# Side-chain substitutions in a nanobody against a DUF1214 protein

The target is a DUF1214 domain-containing protein from Pseudomonadota, and the sequence used may represent a single domain of it.

Target sequence: MGALGGEELRPHLASITSRASIHSPEGHRHPLRRGRHPHAGEYKLKVNDVPVGGFWSISVYNADGYFEPNDLNAYSLNNVTAKKDKDCSIEVQFGGCTENSVNCLPIVQGWNYMVRLYRPHKETLDGAWKFPAAMLAK

The binder is a nanobody (VHH), numbered sequentially along its chain rather than by an antibody convention.

Starting sequence: QVQLVESGGGLVQAGGSLRLSCAASGFMFSIHNTYWYRQAPGKEREWVAAILAKSGYTEYADSVKGRFTISRDNAKNTVYLQMNSLKPEDTAVYYCYVESFYDYWGQGTQVTVSA

Modelled complex:
Amino acid sequence: MGALGGEELRPHLASITSRASIHSPEGHRHPLRRGRHPHAGEYKLKVNDVPVGGFWSISVYNADGYFEPNDLNAYSLNNVTAKKDKDCSIEVQFGGCTENSVNCLPIVQGWNYMVRLYRPHKETLDGAWKFPAAMLAK
Amino acid sequence: QVQLVESGGGLVQAGGSLRLSCAASGFMFSIHNTYWYRQAPGKEREWVAAILAKSGYTEYADSVKGRFTISRDNAKNTVYLQMNSLKPEDTAVYYCYVESFYDYWGQGTQVTVSA
């Protein structure tokens, strides 16, 4: 089970991070080091109708808060360039990425991700709408 | 160490133009999305423009569309803001921002537009 850890909700930019922890839905709960996530596994989120006046992005960071170089040169995606499903939703995969993967961001041990909403609408700012959390899929 | 240094601000008459620069160092600039923000006295910092690293996609606040152009030069690790048809309402400190976990901001450059 993935969890979104922190939020900074401002009228021009909302930032939501998974920094706190990600928990396995099948696994035995262990004391986890803060800011670290398991490297193994694939995580997914699916989002529709994100309430922004601008756009939104998702970036994956290593444990120290930096992009980690990878063979796919894939670090971020956004609603402008991401592939959409027939219902206009966007599914994002974290980990298990190949050259043929759609909307996939490679992960490393200790990874976290951050969602940024540019010009968020009021329902994001007041908490009536939440960006979906990434959940373990494999 | 990450550094963002803005330059190019100054005093200009309404209708005039300025070009702001933000020189970046200490990180792999070419893969980070970059943005311009501004803050007028007594007001909240507001987004002005964005340029996405991978696609080159640009987006602007409604108040500056058609007048401002954001661009980047990865060889120089620099993001630019060309500001045309300036208005007194554009008076603010302008900041560059790099999308990172730690939210890197420059020190700002003052733009003052006289009537």
């Amino acid at each position: 089970m993935g969890a979104l850890g922190g939020e900074e909700l401002r009228p021009h930019l909302a930032s939501i991070t998974s920094r706190a922890s990600i928990h396995s839905p099948e696994g035995h709960r262990h004391p986890l080091r803060r800011g670290r996530h398991p490297h193994a596994g694939e995580y997914k989120l699916k989002v529709n109708d994100v309430p922004v006046g601008g756009f939104w992005s998702i970036s994956v960071y290593n444990a120290d808060g930096y992009f980690e170089p990878n063979d796919l040169n894939a670090y971020s995606l956004n609603n402008v360039t991401a592939k959409k499903d027939k219902d206009c939703s966007i599914e994002v995969q974290f980990g298990g990425c190949t050259e043929n993967s759609v909307n996939c961001l490679p992960i490393v041990q200790g990874w976290n991700y951050m969602v940024r909403l540019y010009r968020p609408h009021k329902e994001t700012l007041d908490g009536a709408w939440k960006f979906p959390a990434a959940m373990l899929a494999k | 160490q990450v550094q963002l240094v803005e330059s190019g601000g100054g005093l200009v008459q309404a209708g005039g133009s300025l070009r702001l620069s933000c020189a970046a160092s200490g990180f792999m600039f070419s893969i980070h999305n970059t943005y311009w923000y501004r803050q007028a006295p007594g007001k909240e910092r507001e987004w002005v423009a964005a340029i996405l690293a991978k696609s080159g996609y640009t987006e602007y606040a409604d108040s500056v569309k058609g007048r401002f152009t954001i661009s980047r030069d990865n060889a120089k690790n620099t993001v630019y803001l060309q500001m045309n048809s300036l208005k007194p309402e554009d008076t603010a400190v302008y900041y560059c921002y790099v999308e990172s976990f730690y939210d890197y901001w420059g020190q700002g450059t003052q733009v003052t537009v006289s009537a």

The site on the target combines strands, which present Phe55, Ser57, Tyr61, Met114, Arg116 and Tyr118, with loops that contribute Asp64, Gly65, Phe67 and Val80. All structures and effects on binding described here are computed, not measured. Each mutant is built on and compared with the baseline, the best design up to that point. Substitutions are always in the binder.

## 1. Tyr97 to Phe and Tyr102 to Leu

Changing Tyr97 to Phe and Tyr102 to Leu, both in CDR3, is flagged as a predicted loss of affinity. In the baseline, Tyr97 rests against target Leu13 and hydrogen-bonds to target Arg116, while Tyr102 lies over target Gly65 and bonds to the backbone of neighbouring Asp64. Both hydroxyls are removed, but the mutant cannot be placed reliably on the target, and neither substitution can yet be singled out.

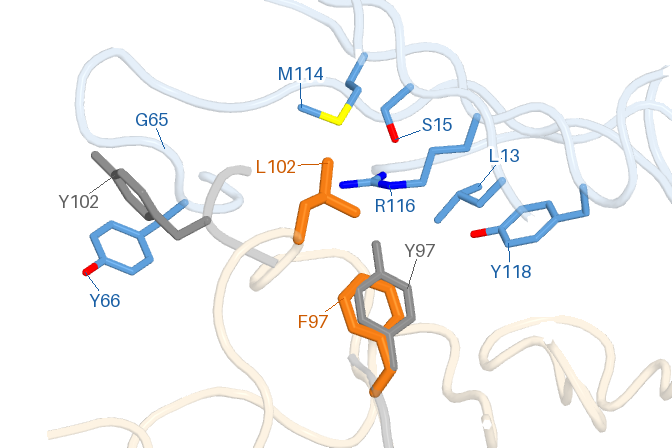
Tyr97 to Phe and Tyr102 to Leu, overlaid on the baseline pose near target Leu13, Gly65 and Arg116, with old side chains gray, new ones orange and target residues blue. Here and below, any dashes link polar atoms that lie close in one sampled model; the text follows the consensus of the predictions, so the two can differ.

## 2. Phe101 to Leu

The Phe101 to Leu mutant is predicted to be a worse binder than the baseline. This CDR3 ring sits among target Arg19, Tyr61, Gly65 and Met114, and with leucine the binding mode becomes uncertain. Aromatic, sulfur-containing and cationic neighbours all suit a flat ring, so hydrophobicity alone is probably insufficient.

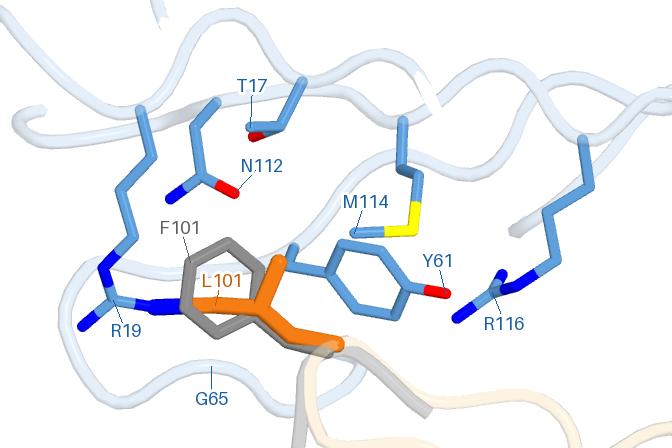
Phe101 to Leu, with target Arg19, Tyr61, Gly65 and Met114.

## 3. Tyr102 to Asn and Tyr104 to Ile

With Tyr102 changed to Asn and Tyr104 to Ile, computed affinity decreases. Asparagine can hydrogen-bond but lacks the reach and surface that Tyr102 offers target Asp64 and Gly65. Tyr104, also in CDR3, only grazes target Tyr66. No dependable pose emerges, and although position 102 has more to lose, the effects are not separated.

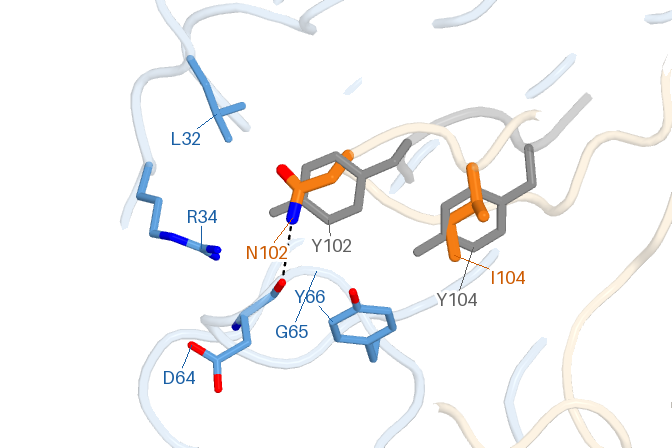
Tyr102 to Asn and Tyr104 to Ile, with target Asp64, Gly65 and Tyr66.

## 4. Ser100 to Asp

Ser100 to Asp is expected to leave the binder holding the target less tightly. This CDR3 residue bonds to target Arg116 through its backbone, which aspartate could do equally well, yet the mutant's placement is uncertain. The contacts do not explain the loss, though a new negative charge beside the binder's Glu99 may be unfavourable.

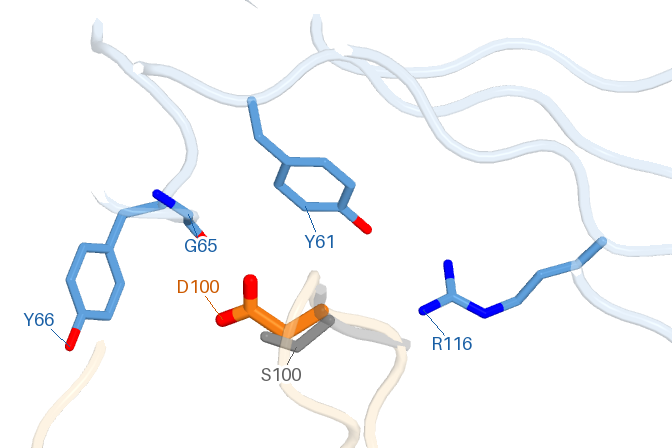
Ser100 to Asp, with target Tyr61 and Arg116.

## 5. Tyr97 to Phe

For Tyr97 to Phe alone, the computed call is no difference. The ring gives up its hydrogen bond to target Arg116, keeps target Leu13 and adds target Tyr118. The binder's Asp103 also ceases to lie near the like-charged target Glu8. The hydroxyl thus appears dispensable, which points to Tyr102 to Leu as the likely liability in the first mutant. The baseline retains Tyr97.

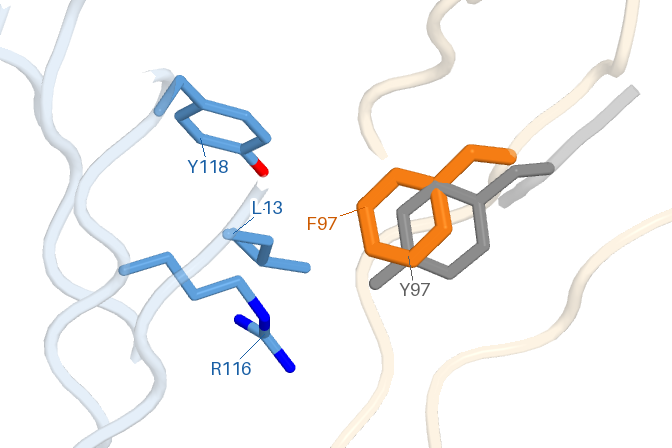
Tyr97 to Phe, with target Leu13, Arg116 and Tyr118.

## 6. Tyr102 to Ser

Tyr102 to Ser is predicted to impair binding, and the complex has no well-defined arrangement. Serine keeps a hydroxyl, but on a side chain probably too short to cover target Gly65 and reach the Asp64 backbone. Together with the leucine and asparagine mutants, this suggests that the position needs the size and shape of tyrosine.

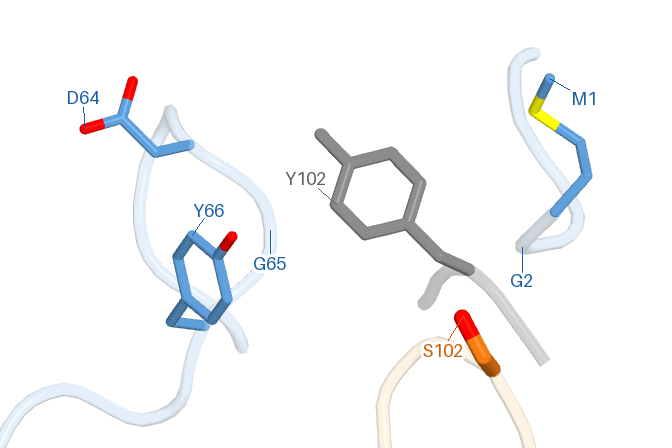
Tyr102 to Ser, with target Asp64, Gly65 and Tyr66.

## 7. Asn33 to Tyr

Asn33 to Tyr is flagged as a predicted gain in affinity. The CDR1 asparagine makes no persistent contact, whereas tyrosine reaches target Ser57, Ser76 and Asn78 and hydrogen-bonds to the last. The binder's Lys54 also gains a bond to the backbone of target Leu72. A large ring with a polar tip seems well suited to this previously unfilled polar patch, and the mutant becomes the baseline.

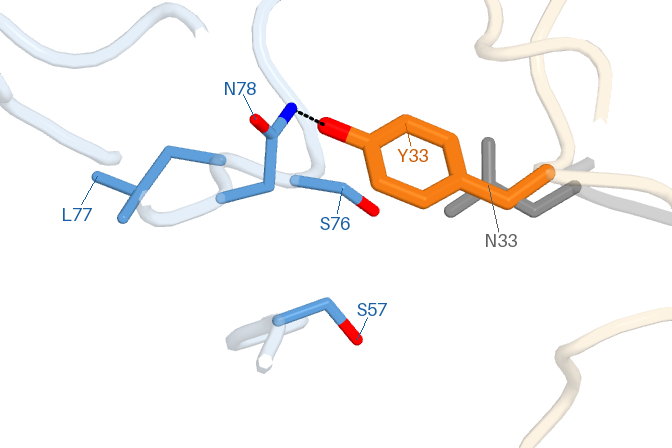
Asn33 to Tyr, with target Ser57, Ser76, Leu77 and Asn78.

## 8. Ser100 to Asn

The Ser100 to Asn mutant looks, in the model, neither better nor worse than the baseline. The backbone bond to target Arg116 survives, and the binder's Tyr33 adds one to the backbone of target Ser76. Since asparagine is about the size of aspartate, the earlier loss here more likely reflects charge than bulk. Ser100 is kept.

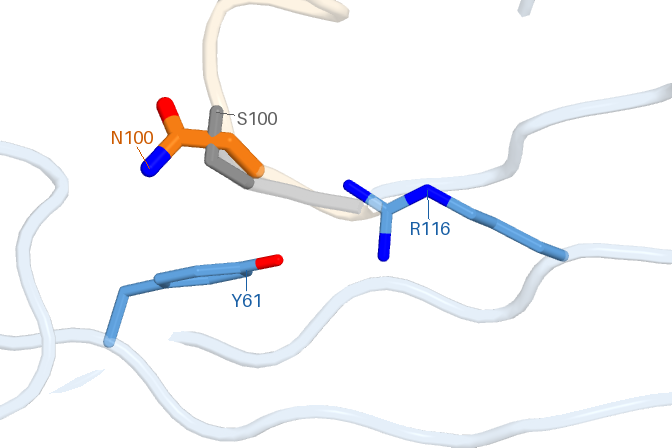
Ser100 to Asn, with target Tyr61 and Arg116.

## 9. Ile31 to Met and Phe101 to Met

When Ile31 and Phe101 both become Met, predicted affinity falls sharply. In the baseline, Ile31 of CDR1 leans on target Phe67 and Tyr75, and Phe101 fills the site by target Tyr61 and Met114. Flexible chains replace two more rigid hydrophobic groups, and no trustworthy pose remains to show which matters.

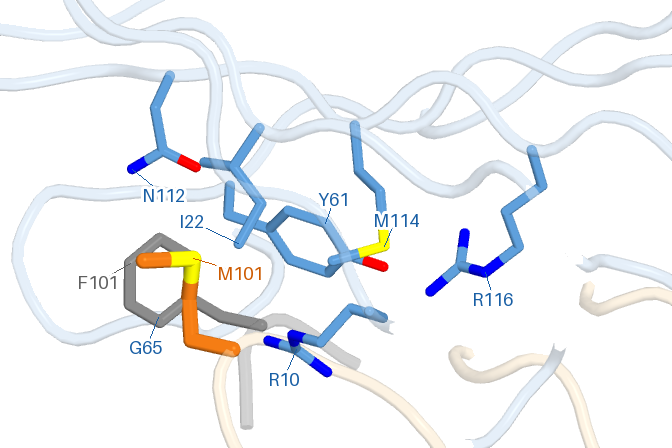
Phe101 to Met, with target Tyr61, Gly65, Met114 and Arg116.

## 10. Phe101 to Met

Phe101 to Met alone is expected to leave binding far weaker, again without a settled pose. It is therefore enough to account for the preceding loss, and the effect of Met31 remains unknown. Neither branched leucine nor flexible methionine replaces the ring, supporting an aromatic preference among target Arg19, Tyr61 and Met114.

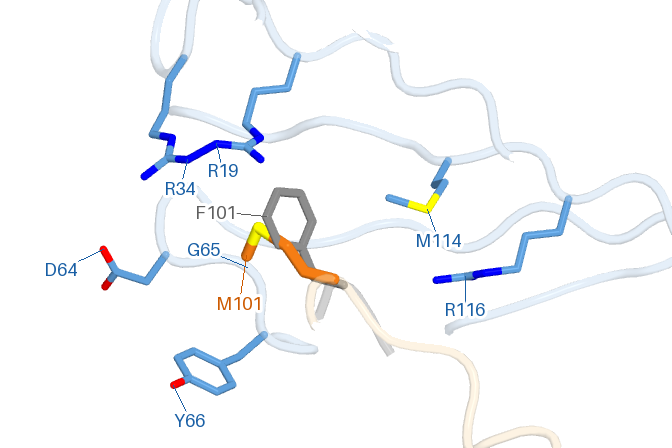
Phe101 to Met, overlaid on the baseline pose with target Arg19, Gly65 and Met114.

## 11. Tyr35 to Leu

For Tyr35 to Leu, the computed call is much better binding. This CDR1 position keeps its contacts with target Phe55 and Tyr118 while losing a hydrogen bond to the latter. Elsewhere, binder Tyr37 bonds to the backbone of target His12, binder Trp47 meets target Gly54, and binder Glu59 meets target Val80. The smaller hydrophobic side chain plausibly lets the surrounding surface settle closer. Leu35 is carried forward.

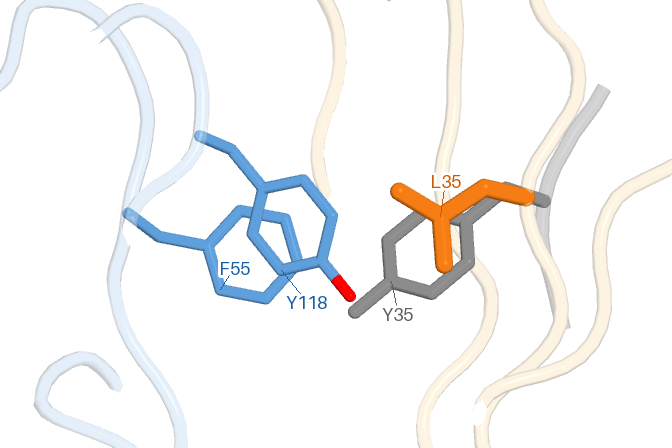
Tyr35 to Leu, with target Phe55 and Tyr118.

## 12. Lys54 to Asn and Asp103 to Gly

Lys54 to Asn with Asp103 to Gly is predicted to improve binding. In the baseline, Lys54 of CDR2 only brushes target Asn73, while Asp103 of CDR3 forms salt bridges with target Arg10 and Arg116 but lies close to target Glu8. Neither new residue makes a lasting contact, and binder Tyr97 loses a contact with target Tyr118. Relief of repulsion from Glu8 may contribute, but the contacts do not readily explain the gain. Both substitutions enter the baseline.

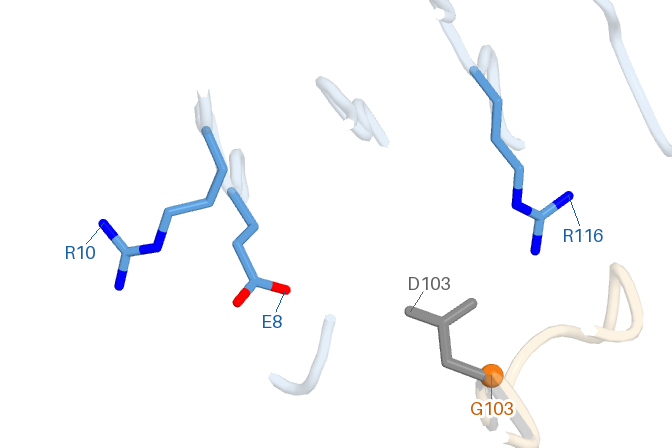
Asp103 to Gly, with target Glu8, Arg10 and Arg116.

## 13. Leu35 to Asp and Glu99 to Trp

Leu35 to Asp with Glu99 to Trp is flagged as a large predicted loss of affinity. In the baseline, Glu99 of CDR3 hydrogen-bonds to target Ser57 and Tyr118 and forms a salt bridge with target Arg116, a network that bulky, neutral tryptophan is unlikely to reproduce. Aspartate, meanwhile, puts a charge where leucine meets target Phe55 and Tyr118. Either could be responsible, and the mutant's position on the target is unresolved.

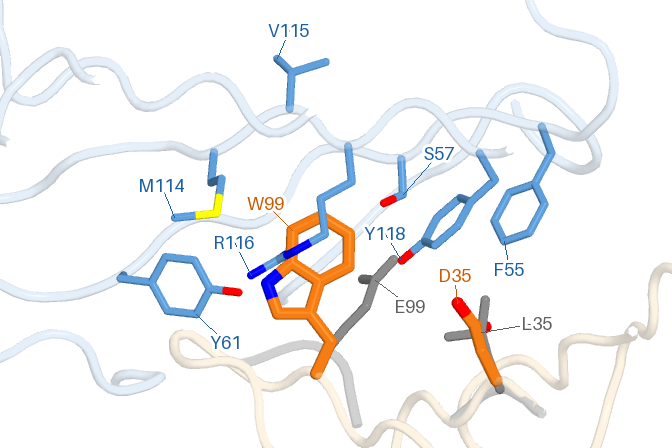
Leu35 to Asp and Glu99 to Trp, overlaid on the baseline pose with target Phe55, Ser57, Arg116 and Tyr118.

## 14. Leu52 to Phe and Glu59 to Val

The mutant combining Leu52 to Phe and Glu59 to Val, both in CDR2, looks like a better binder by prediction. Leu52 touches only target Phe55, whereas phenylalanine also reaches target Asn78, Val80 and Thr81. Val59 keeps the glutamate's contact with target Val80 and adds target Phe55. Binder Asn54 now hydrogen-bonds to target Asn73, and binder Tyr57 meets target Val80. Fuller nonpolar coverage of this patch probably underlies the gain, and both substitutions are retained, their separate shares unknown.

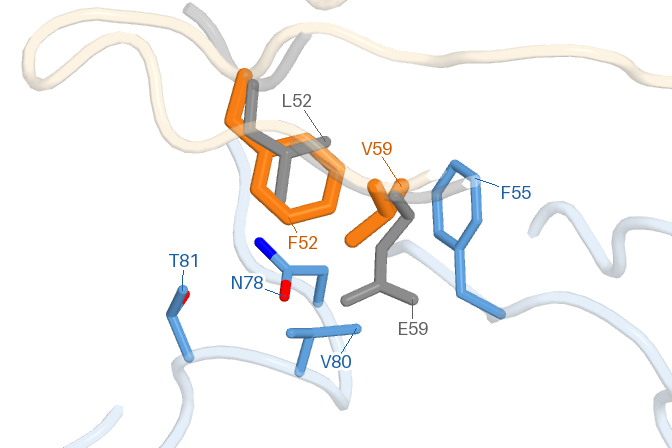
Leu52 to Phe and Glu59 to Val, with target Phe55, Asn78, Val80 and Thr81.

## 15. Leu35 to Pro and Asn54 to Met

With Leu35 changed to Pro and Asn54 to Met, modelled affinity drops steeply and no credible pose is found. Proline offers less surface to target Phe55 and Tyr118 and may distort the binder's backbone. Methionine cannot repeat the hydrogen bonds of Asn54 to the side chain and backbone of target Asn73. The loss cannot be assigned to either alone.

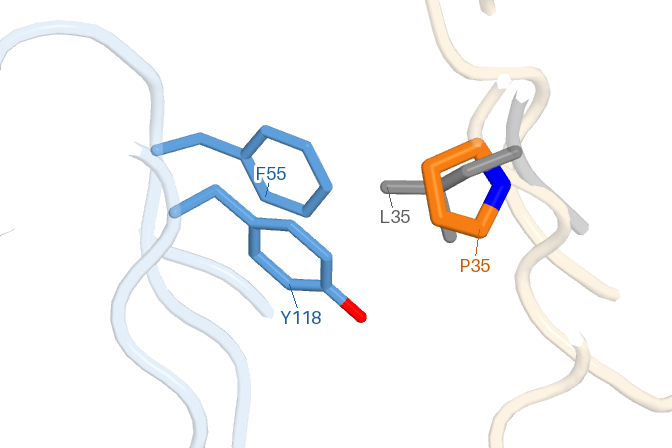
Leu35 to Pro, with target Phe55 and Tyr118.

## 16. Glu99 to Tyr and Ser100 to Glu

Glu99 to Tyr with Ser100 to Glu is expected to leave the binder attached far less tightly. Tyr99 contacts target Leu13, Arg116 and Tyr118 and makes a backbone bond to target Tyr61, but the glutamate's salt bridge and hydrogen bonds are gone. Glu100 lacks serine's backbone bond to target Arg116 and only skims target Tyr61, Phe67 and Ser76. The pose shifts, separating binder Tyr97 from target Leu13 and binder Phe101 from target Tyr61 and Met114. Moving the acid along by one residue apparently fails to preserve its role, and the baseline stands.

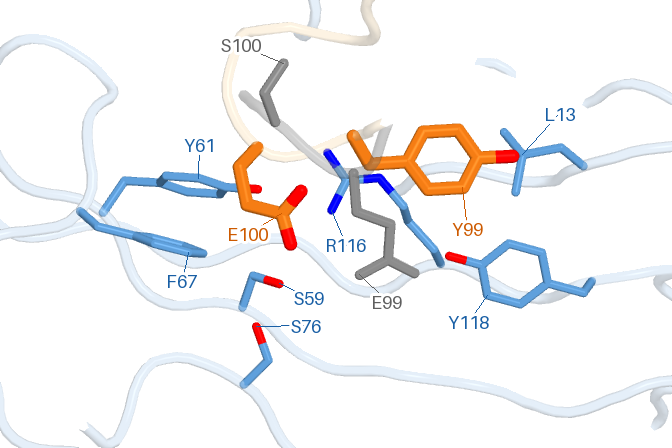
Glu99 to Tyr and Ser100 to Glu, with target Leu13, Tyr61, Arg116 and Tyr118.

## What the target asks of a binder

The best design overall is mutant 14, which differs from the start by Tyr33, Leu35, Phe52, Asn54, Val59 and Gly103. Its interface is confidently modelled, and its predicted binding is far better than that of the starting nanobody.

Final sequence: QVQLVESGGGLVQAGGSLRLSCAASGFMFSIHYTLWYRQAPGKEREWVAAIFANSGYTVYADSVKGRFTISRDNAKNTVYLQMNSLKPEDTAVYYCYVESFYGYWGQGTQVTVSA

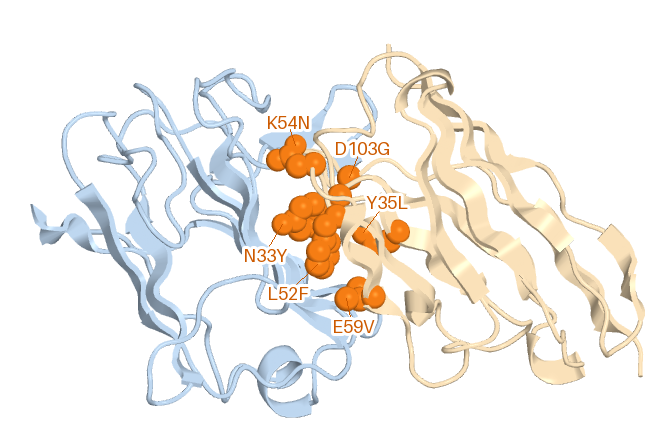
The final complex, with the target pale blue, the binder pale orange and side chains that differ from the start as orange spheres.

In CDR3, the predictions favour phenylalanine at 101 against target Arg19, Tyr61 and Met114, and tyrosine at 102 over target Asp64 and Gly65. Glutamate at 99 appears to suit target Ser57, Arg116 and Tyr118, although it is only replaced in double mutants. Position 97 accepts tyrosine or phenylalanine, and position 100 neutral serine or asparagine.

In CDR1, they favour tyrosine at 33, reaching target Asn78, and compact leucine at 35 against target Phe55 and Tyr118. In CDR2, they favour Phe52 and Val59 together over target Phe55 and Val80. Asn54, beside target Asn73, and Gly103 are likewise supported only as a pair.

The choices they argue against are aliphatic side chains at 101, smaller ones at 102 and an acid at 100. On the weaker evidence of double mutants, they also disfavour aspartate or proline at 35, methionine at 54 and a bulky aromatic at 99.